Side-chain swaps in a minibinder against a Bacillota N-acetyltransferase domain

The target is an N-acetyltransferase domain-containing protein from Bacillota.

Target sequence: MNHHKLIITQYNAKYAEQTVDMWRDSKEQAIGQKEIHSFENHVYFLNHILPEQFQIDLALIDEKVVGMIVYNEMEISQLYIHIDYQGIGIGHSLLDKVKAQSSGRLTLYTFEVNENAQRFYEKHGFEIIGRGHENEENLPDIQYEWISKKML

Starting binder sequence: GMSLEERIEQFEYELLRVKFEKISDKEYFEEKLEELKEIAEEEDAPEELRKKIEDVETQLMFALVFKAPRLLGDISEEELERKRRKMRGNYFRF

This is the structural model for those sequences.
């Protein structure tokens, strides 16, 4: 990966199929379940539903989608990193941008089975504030909170 | 007339363009969805088309919940947020 530059940019629908492919692959890796919704409905959700409440940013390397974050000033709805690009700082780069644009407080959920995500969020200043299982997968999840030091 | 597949495509096209200003907008799509299901049964539609009908039913629910929740009746803000969170999925965090 020498000399290839990571670019963080606003989502554009021309990347929809790559983004959903990465999303579905990364989800299966993390929780061991196939996606419930069709590929077409996943694209519909990404293009027409998520933007109603959230901003969507991509991480690109040579026009390849290697990460996505879905967020607003108060929460992170989704964070995905391409399976072959995990562990090299892409998630940190996406998260830093979101923290800078936040209200100073961010919440999110992750699955208990996804221990790597838990370590990632805790390393980056998130703390557990709740647990549940209200999700389509019917799996235990954890709610995390991050509070900016500027608000202290 | 229009084939079942063409009717499904028209449903998708109209759903993307609707403003959902009043209950009759919701009722229009509910009636059209029922018509798609009836045609699929009458024609013994192949599984591919039956799945597309299920897909557009899901799209309608997403649109109502996220774009026009006031048309869902008397739903509390807490219950709406629970429904939206569940439908967005907490699929994975990285």
């Amino acid at each position: 990966m020498n000399h290839h530059k990571l670019i963080i940019t606003q989502y554009n629908a021309k990347y929809a199929e790559q983004t959903v492919d990465m999303w579905r692959d990364s989800k299966e890796q993390a929780i061991g379940q196939k996606e419930i919704h069709s590929f077409e409905n996943h694209v519909y959700f990404l293009n027409h539903i998520l933007p109603e409440q959230f901003q969507i940013d991509l991480a690109l390397i040579d026009e390849k989608v290697v990460g996505m974050i879905v967020y607003n000033e108060m929460e992170i709805s989704q964070l995905y990193i391409h399976i072959d690009y995990q562990g090299i700082g892409i998630g940190h780069s996406l998260l830093d941008k979101v923290k800078a644009q936040s209200s100073g407080r961010l919440t999110l959920y992750t699955f208990e089975v996804n221990e790597n995500a838990q370590r990632f969020y805790e390393k980056h200043g998130f703390e557990i504030i709740g647990r549940g299982h209200e999700n389509e997968e019917n799996l235990p999840d954890i709610q995390y909170e991050w509070i900016s030091k500027k608000m202290l | 007339g229009m084939s079942l597949e063409e009717r499904i495509e028209q449903f998708e096209y109209e759903l993307l363009r609707v403003k959902f200003e009043k209950i009759s907008d919701k009722e229009y799509f509910e009636e059209k969805l029922e018509e798609l299901k009836e045609i699929a049964e009458e024609e013994d539609a192949p599984e591919e088309l039956r799945k597309k009908i299920e897909d557009v039913e899901t799209q309608l629910m997403f649109a109502l919940v996220f774009k026009a929740p006031r048309l869902l009746g008397d739903i509390s803000e807490e219950e709406l947020e629970r429904k939206r969170r569940k439908m967005r999925g907490n699929y994975f965090r990285f």

All structures and binding effects described here are computed predictions, not measurements.

The first candidate carries the binder swaps Leu16→Met in helix 1 and Phe62→Met in helix 3, and is a poorer predicted binder than the start, which remains the incumbent. Each methionine keeps its predecessor's partners: target Tyr44 and His48 for position 16, and target Tyr44, Phe45 and Ile49 for position 62. Flexible chains may fit this largely aromatic surface less snugly, though neither swap is tested alone.

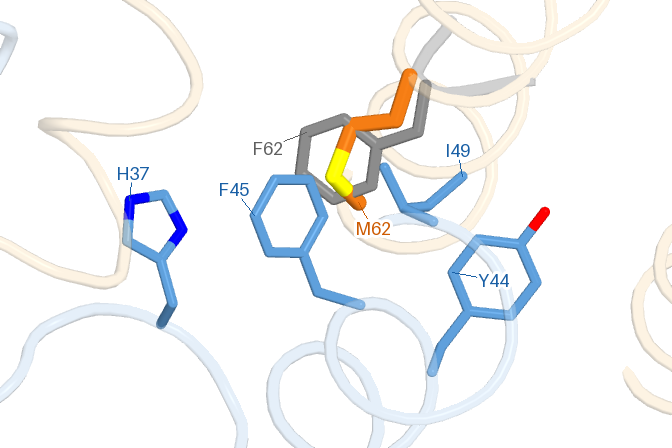
Phe62→Met beside target His37, Tyr44, Phe45 and Ile49, with the old side chain gray, the new one orange and target residues blue. Here and below, any dashes link polar atoms that lie close in one sampled model; the text goes by what most predictions agree on, which may be fewer bonds.

Tyr91→Gly and Arg93→Gly, in the binder's C-terminal loop, are together predicted to stabilize the complex. Tyr91 gives up its packing against target Lys27, and Arg93 its contacts with target Asn114 and Tyr121. In return, Gly93 forms a main-chain hydrogen bond with target Leu79, and binder Phe92 gains contacts with target Tyr80, Tyr109 and Thr110. A slimmer, more pliable loop probably settles closer to the target's strands. Both glycines are carried forward.

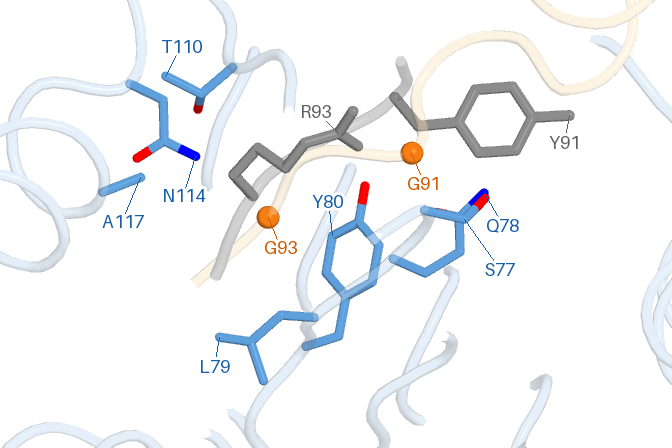
Tyr91→Gly and Arg93→Gly near target Gln78, Leu79, Tyr80 and Asn114.

Glu12→Lys in helix 1, Lys22→Glu in the following loop and Asp25→Glu in helix 2 bring a predicted gain. Glu12 sits near the equally negative target Glu40, whereas lysine forms a salt bridge with it. Positions 22 and 25 have no lasting contact with the target, so the charge reversal at 12 is the likeliest cause, although it is not isolated. This candidate becomes the incumbent.

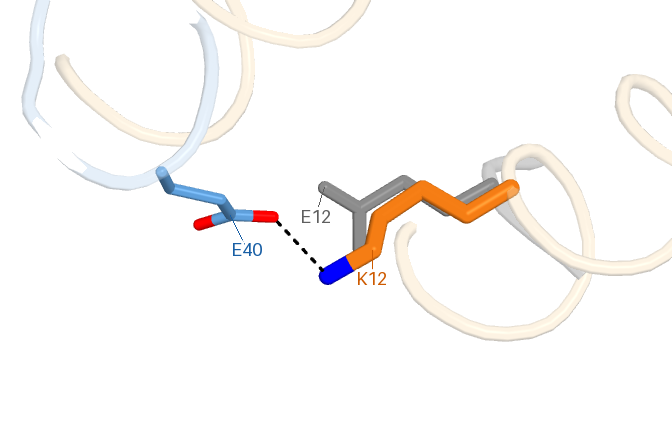
Glu12→Lys beside target Glu40.

With Gln59→Glu in helix 3 and Glu81→Gln in helix 4, the modelled interaction gets weaker. Gln81 removes a negative charge near target Glu75, but Glu59 adds one near target Glu40 and loses the glutamine's hydrogen bond to target Asn41. The cost at 59 plausibly outweighs any relief at 81, and both swaps are dropped.

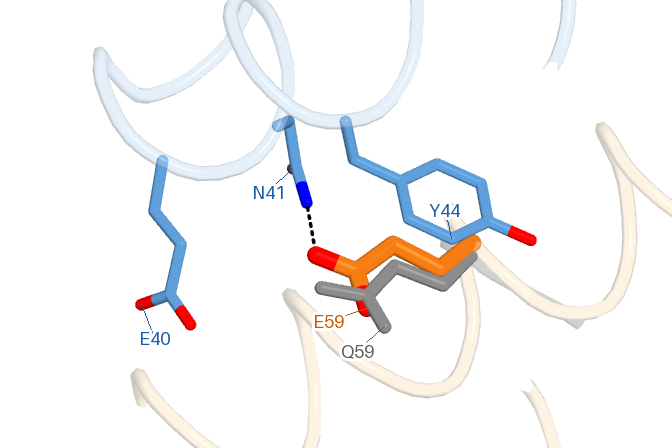
Gln59→Glu with target Glu40, Asn41 and Tyr44.

The combination of Gln59→Trp, Asn90→Met and Gly93→His is predicted to be harmful. Trp59 still hydrogen-bonds to target Asn41. In the binder's terminal loop, Met90 keeps packing against target Tyr109 and Phe111 but loses the asparagine's hydrogen bond to target Asp141, while His93 only grazes the target and forfeits the main-chain bond to its Leu79. These lost bonds may account for the result. The incumbent stands.

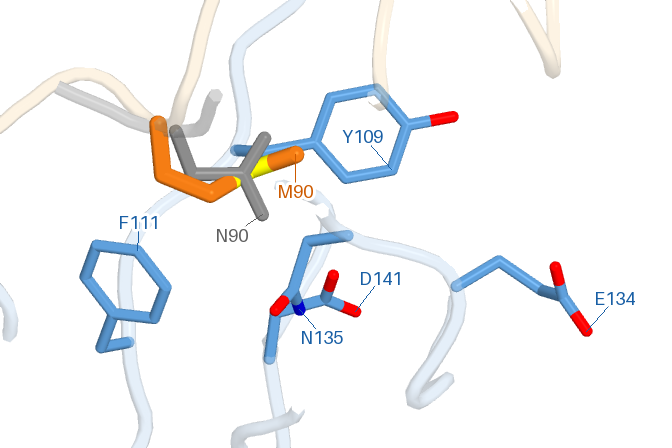
Asn90→Met among target Tyr109, Phe111, Asn135 and Asp141.

Leu16→Tyr, Arg85→Tyr and Phe94→Thr produce a large predicted loss and are discarded. Tyr16 meets the same residues as leucine. In helix 4, Tyr85 trades arginine's hydrogen bond to target Tyr109 for one to target Asp141, and removes a positive charge from an acidic neighborhood. At the chain's end, Thr94 touches target Leu79 and Ile81 but not Gln86 and Phe120, which the phenylalanine reaches. Either the missing charge or the missing ring could matter, and the three swaps cannot be separated.

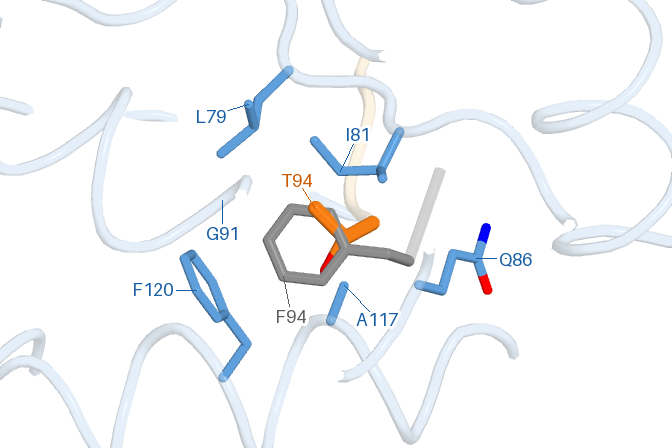
Phe94→Thr near target Leu79, Ile81, Gln86 and Phe120.

Asp55→Asn, Arg85→Lys and Phe94→Tyr leave the modelled interaction about as strong as before. In helix 3, Asn55 keeps aspartate's bonds to target Ser38 and Asn41 and replaces a repulsion with target Glu40 by a hydrogen bond. Lys85 forms a salt bridge with target Asp141, and Tyr94 leaves target Leu79 and Phe120 for Gly87 and Asn116. Retaining a cation at 85 and a ring at 94 may be why this set is tolerated, but it is not adopted.

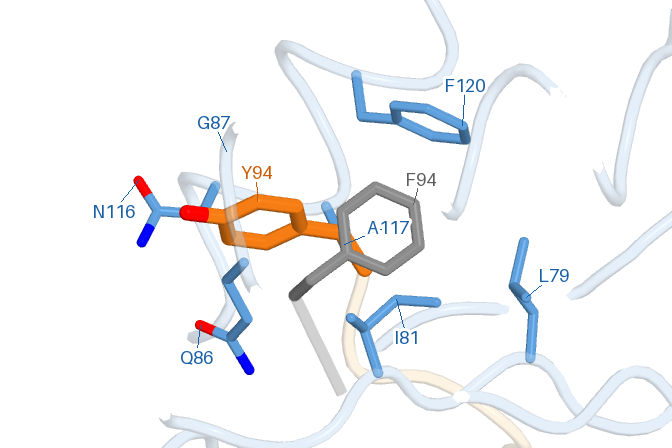
Phe94→Tyr near target Leu79, Gln86, Gly87, Asn116 and Phe120.

Pairing Phe62→Trp with Phe66→His in helix 3 makes little predicted difference. Tryptophan keeps the old ring's partners and adds target His37 and Asn41, while His66 retains target Ile49 but loses Gln53. The binder also shifts on the target, and its Arg88 no longer lies against target Phe45 and Phe54. Gains and losses may cancel, and the incumbent stays.

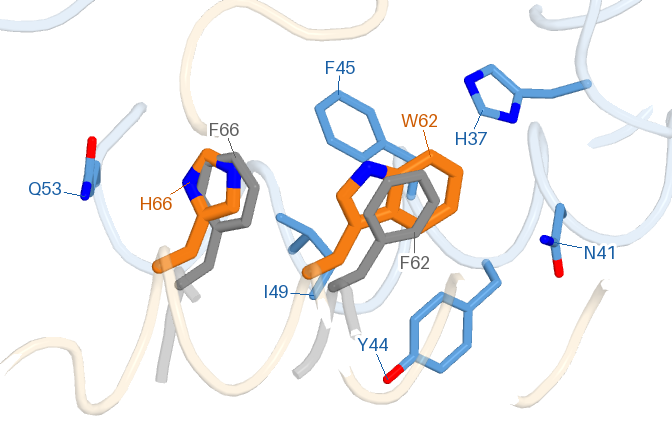
Phe62→Trp and Phe66→His with target His37, Asn41, Tyr44, Phe45, Ile49 and Gln53.

Phe62→Trp alone is predicted to be helpful. The indole covers target Tyr44, Phe45 and Ile49, as the phenyl ring does, and extends to target His37 and Asn41, so it probably fills this site more completely. The comparison suggests that His66 offsets the benefit in the preceding candidate. Trp62 joins the incumbent.

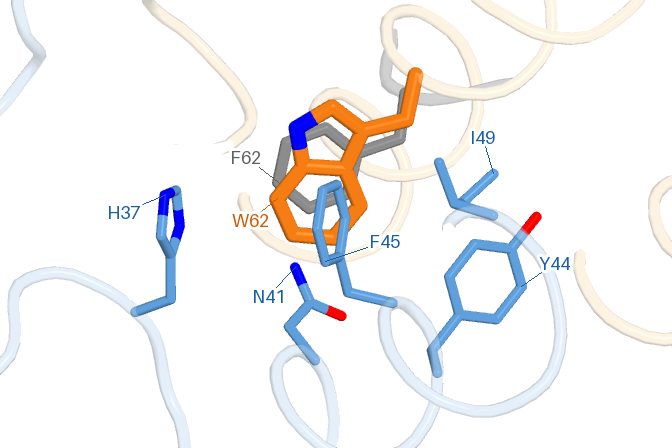
Phe62→Trp against target His37, Asn41, Tyr44, Phe45 and Ile49.

Gly89→Phe, just beyond helix 4, is predicted to be harmless but offers no advantage. The backbone still bonds to target Gln78, and the new ring reaches target Trp23, Glu35, His37, His42 and Phe45. Other contacts rearrange, with binder Arg85 exchanging its hydrogen bond to target Tyr109 for a salt bridge to target Asp141. The contacts do not show why the extra packing yields nothing. Gly89 is retained.

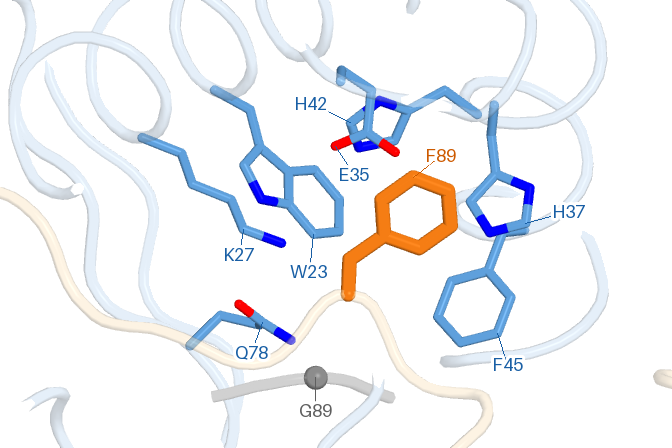
Gly89→Phe among target Trp23, Glu35, His37, His42, Phe45 and Gln78.

Asn90→Thr leaves predicted binding essentially unchanged. Like asparagine, threonine rests against target Tyr109 and Phe111 and hydrogen-bonds to target Asp141, so either small polar residue appears to serve. The incumbent keeps Asn90.

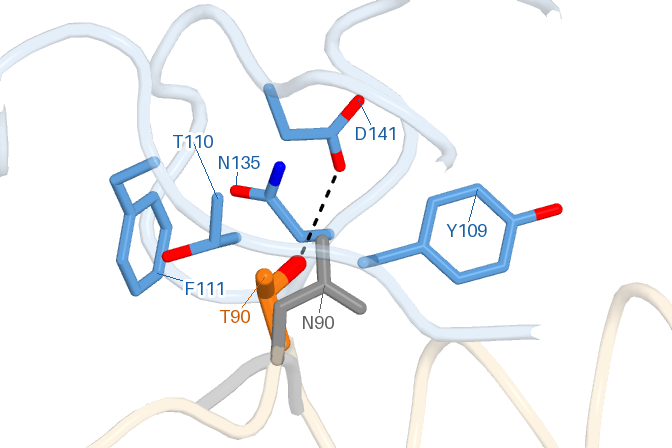
Asn90→Thr beside target Tyr109, Thr110, Phe111 and Asp141.

Trp62→Tyr with Phe92→Tyr is predicted to destabilize the complex. Tyr62 falls short of target His37 and Asn41. In the loop, Phe92 nestles among target Leu79, Ala117, Phe120 and Tyr121, whereas Tyr92 makes only glancing contacts, perhaps because its hydroxyl is ill suited to that mostly nonpolar site. Both swaps may contribute, and neither is kept.

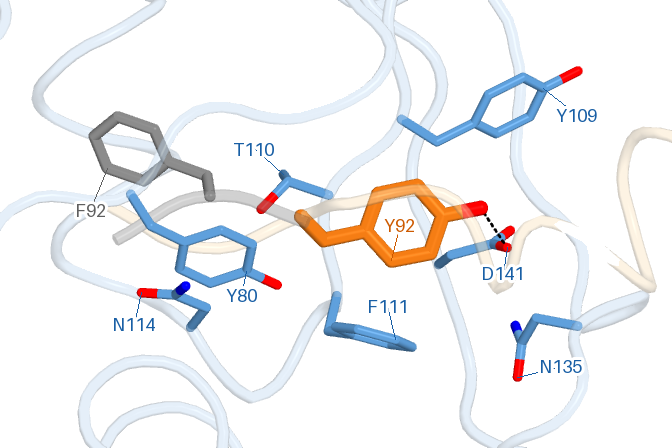
Phe92→Tyr near target Tyr80, Tyr109, Thr110, Phe111 and Asn114.

The candidate with Lys67→Leu, Arg88→Tyr and Phe92→Met shows no clear predicted gain or loss. Leu67, in helix 3, stays against target Glu52 and adds Ile49. In helix 4, Tyr88 gives up arginine's salt bridge to target Glu75 and hydrogen bonds to target Gln53, Ser77 and Gln78, instead bonding to target His42 and lying against Trp23, His37 and Phe45. Met92 preserves the backbone bonds to target Tyr80 and Asn114 and finds nonpolar partners in target Ile76, Leu79 and Leu108. New packing may compensate for the lost polar contacts. The incumbent is unchanged.

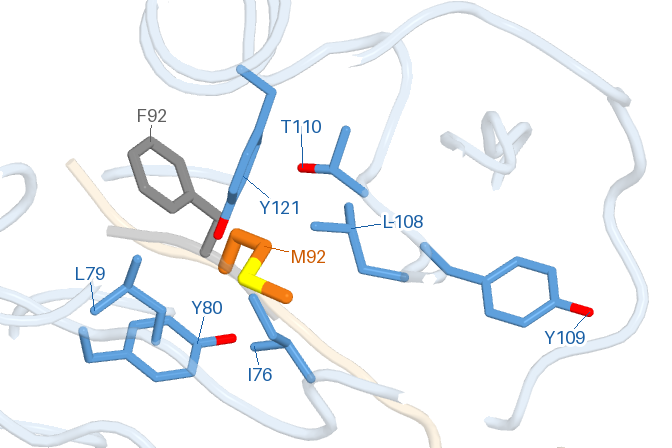
Phe92→Met among target Ile76, Leu79, Leu108, Thr110 and Tyr121.

Trp62→Arg makes a far poorer predicted binder and is set aside. Arginine hydrogen-bonds to target His37 and still touches Phe45 and Ile49, but loses the indole's contacts with target Asn41 and Tyr44. A narrow, charged chain presumably cannot replace a broad ring on this hydrophobic patch, where it would also have to shed water.

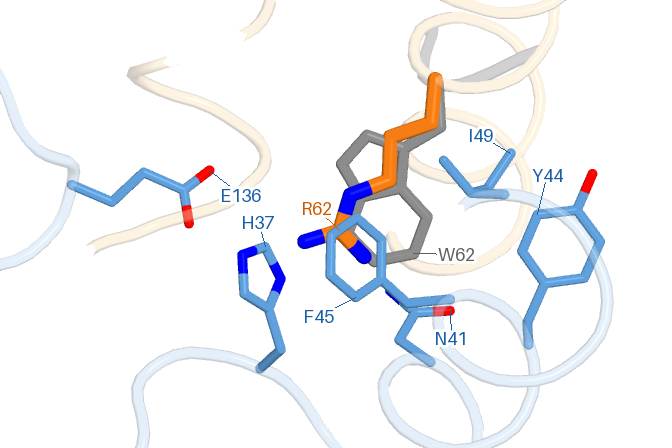
Trp62→Arg with target His37, Asn41, Tyr44, Phe45 and Ile49.

Gly91→Val is predicted to be neutral. Glycine's main-chain bond to target Leu79 gives way to backbone bonds with target Tyr109 and Thr110, and the valine tucks against target residues including Ile76, Leu79, Leu108 and Tyr121. Next door, binder Phe92 loses its bonds to target Tyr80 and Asn114, which may cancel the added packing. Gly91 stays.

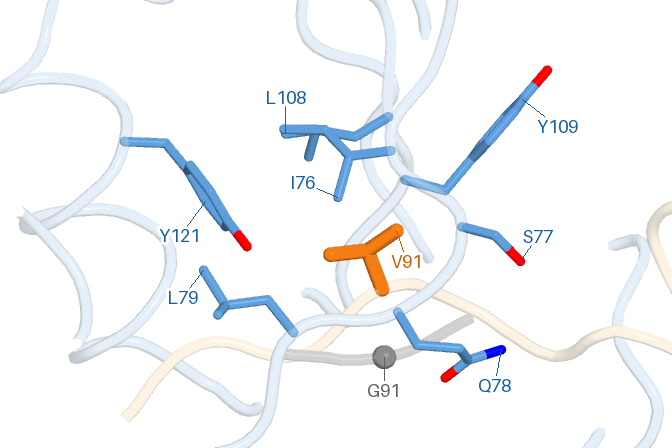
Gly91→Val among target Ile76, Leu79, Leu108, Tyr109 and Tyr121.

The best design overall carries Glu12→Lys, Lys22→Glu, Asp25→Glu, Phe62→Trp, Tyr91→Gly and Arg93→Gly. It is a far better predicted binder than the start, and its interface is modelled with confidence.

Final binder sequence: GMSLEERIEQFKYELLRVKFEEISEKEYFEEKLEELKEIAEEEDAPEELRKKIEDVETQLMWALVFKAPRLLGDISEEELERKRRKMRGNGFGF

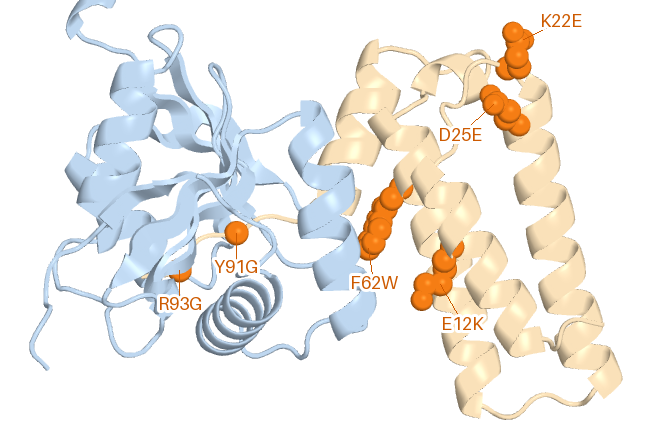
The whole final complex, with the target pale blue, the binder pale orange and the side chains that differ from the start as orange spheres.

The predictions favor a binder that covers the target's Tyr44, Phe45 and Ile49 patch with a broad aromatic side chain. Tryptophan at binder position 62 is the best-supported choice, flanked by Leu16 and Phe66. Near target Glu40 and Asn41, they favor a cation at binder position 12 and a neutral hydrogen-bonding residue at 59. In helix 4, a positive residue at 85 appears suitable, and Arg88 supplies a polar network, though tyrosine there is tolerated alongside other swaps.

Along the target's strands, the predictions favor a slim binder loop that bonds through its backbone: asparagine or threonine at 90, glycine or valine at 91, a nonpolar residue such as phenylalanine at 92, glycine at 93 and probably a ring at 94. The clearest thing to avoid is arginine at 62. Combined swaps also argue, less directly, against methionine or tyrosine at 62, histidine at 66, acidic residues at 12 and 59, bulky side chains at 91 and 93, tyrosine at 92, and giving up both the charge at 85 and the ring at 94.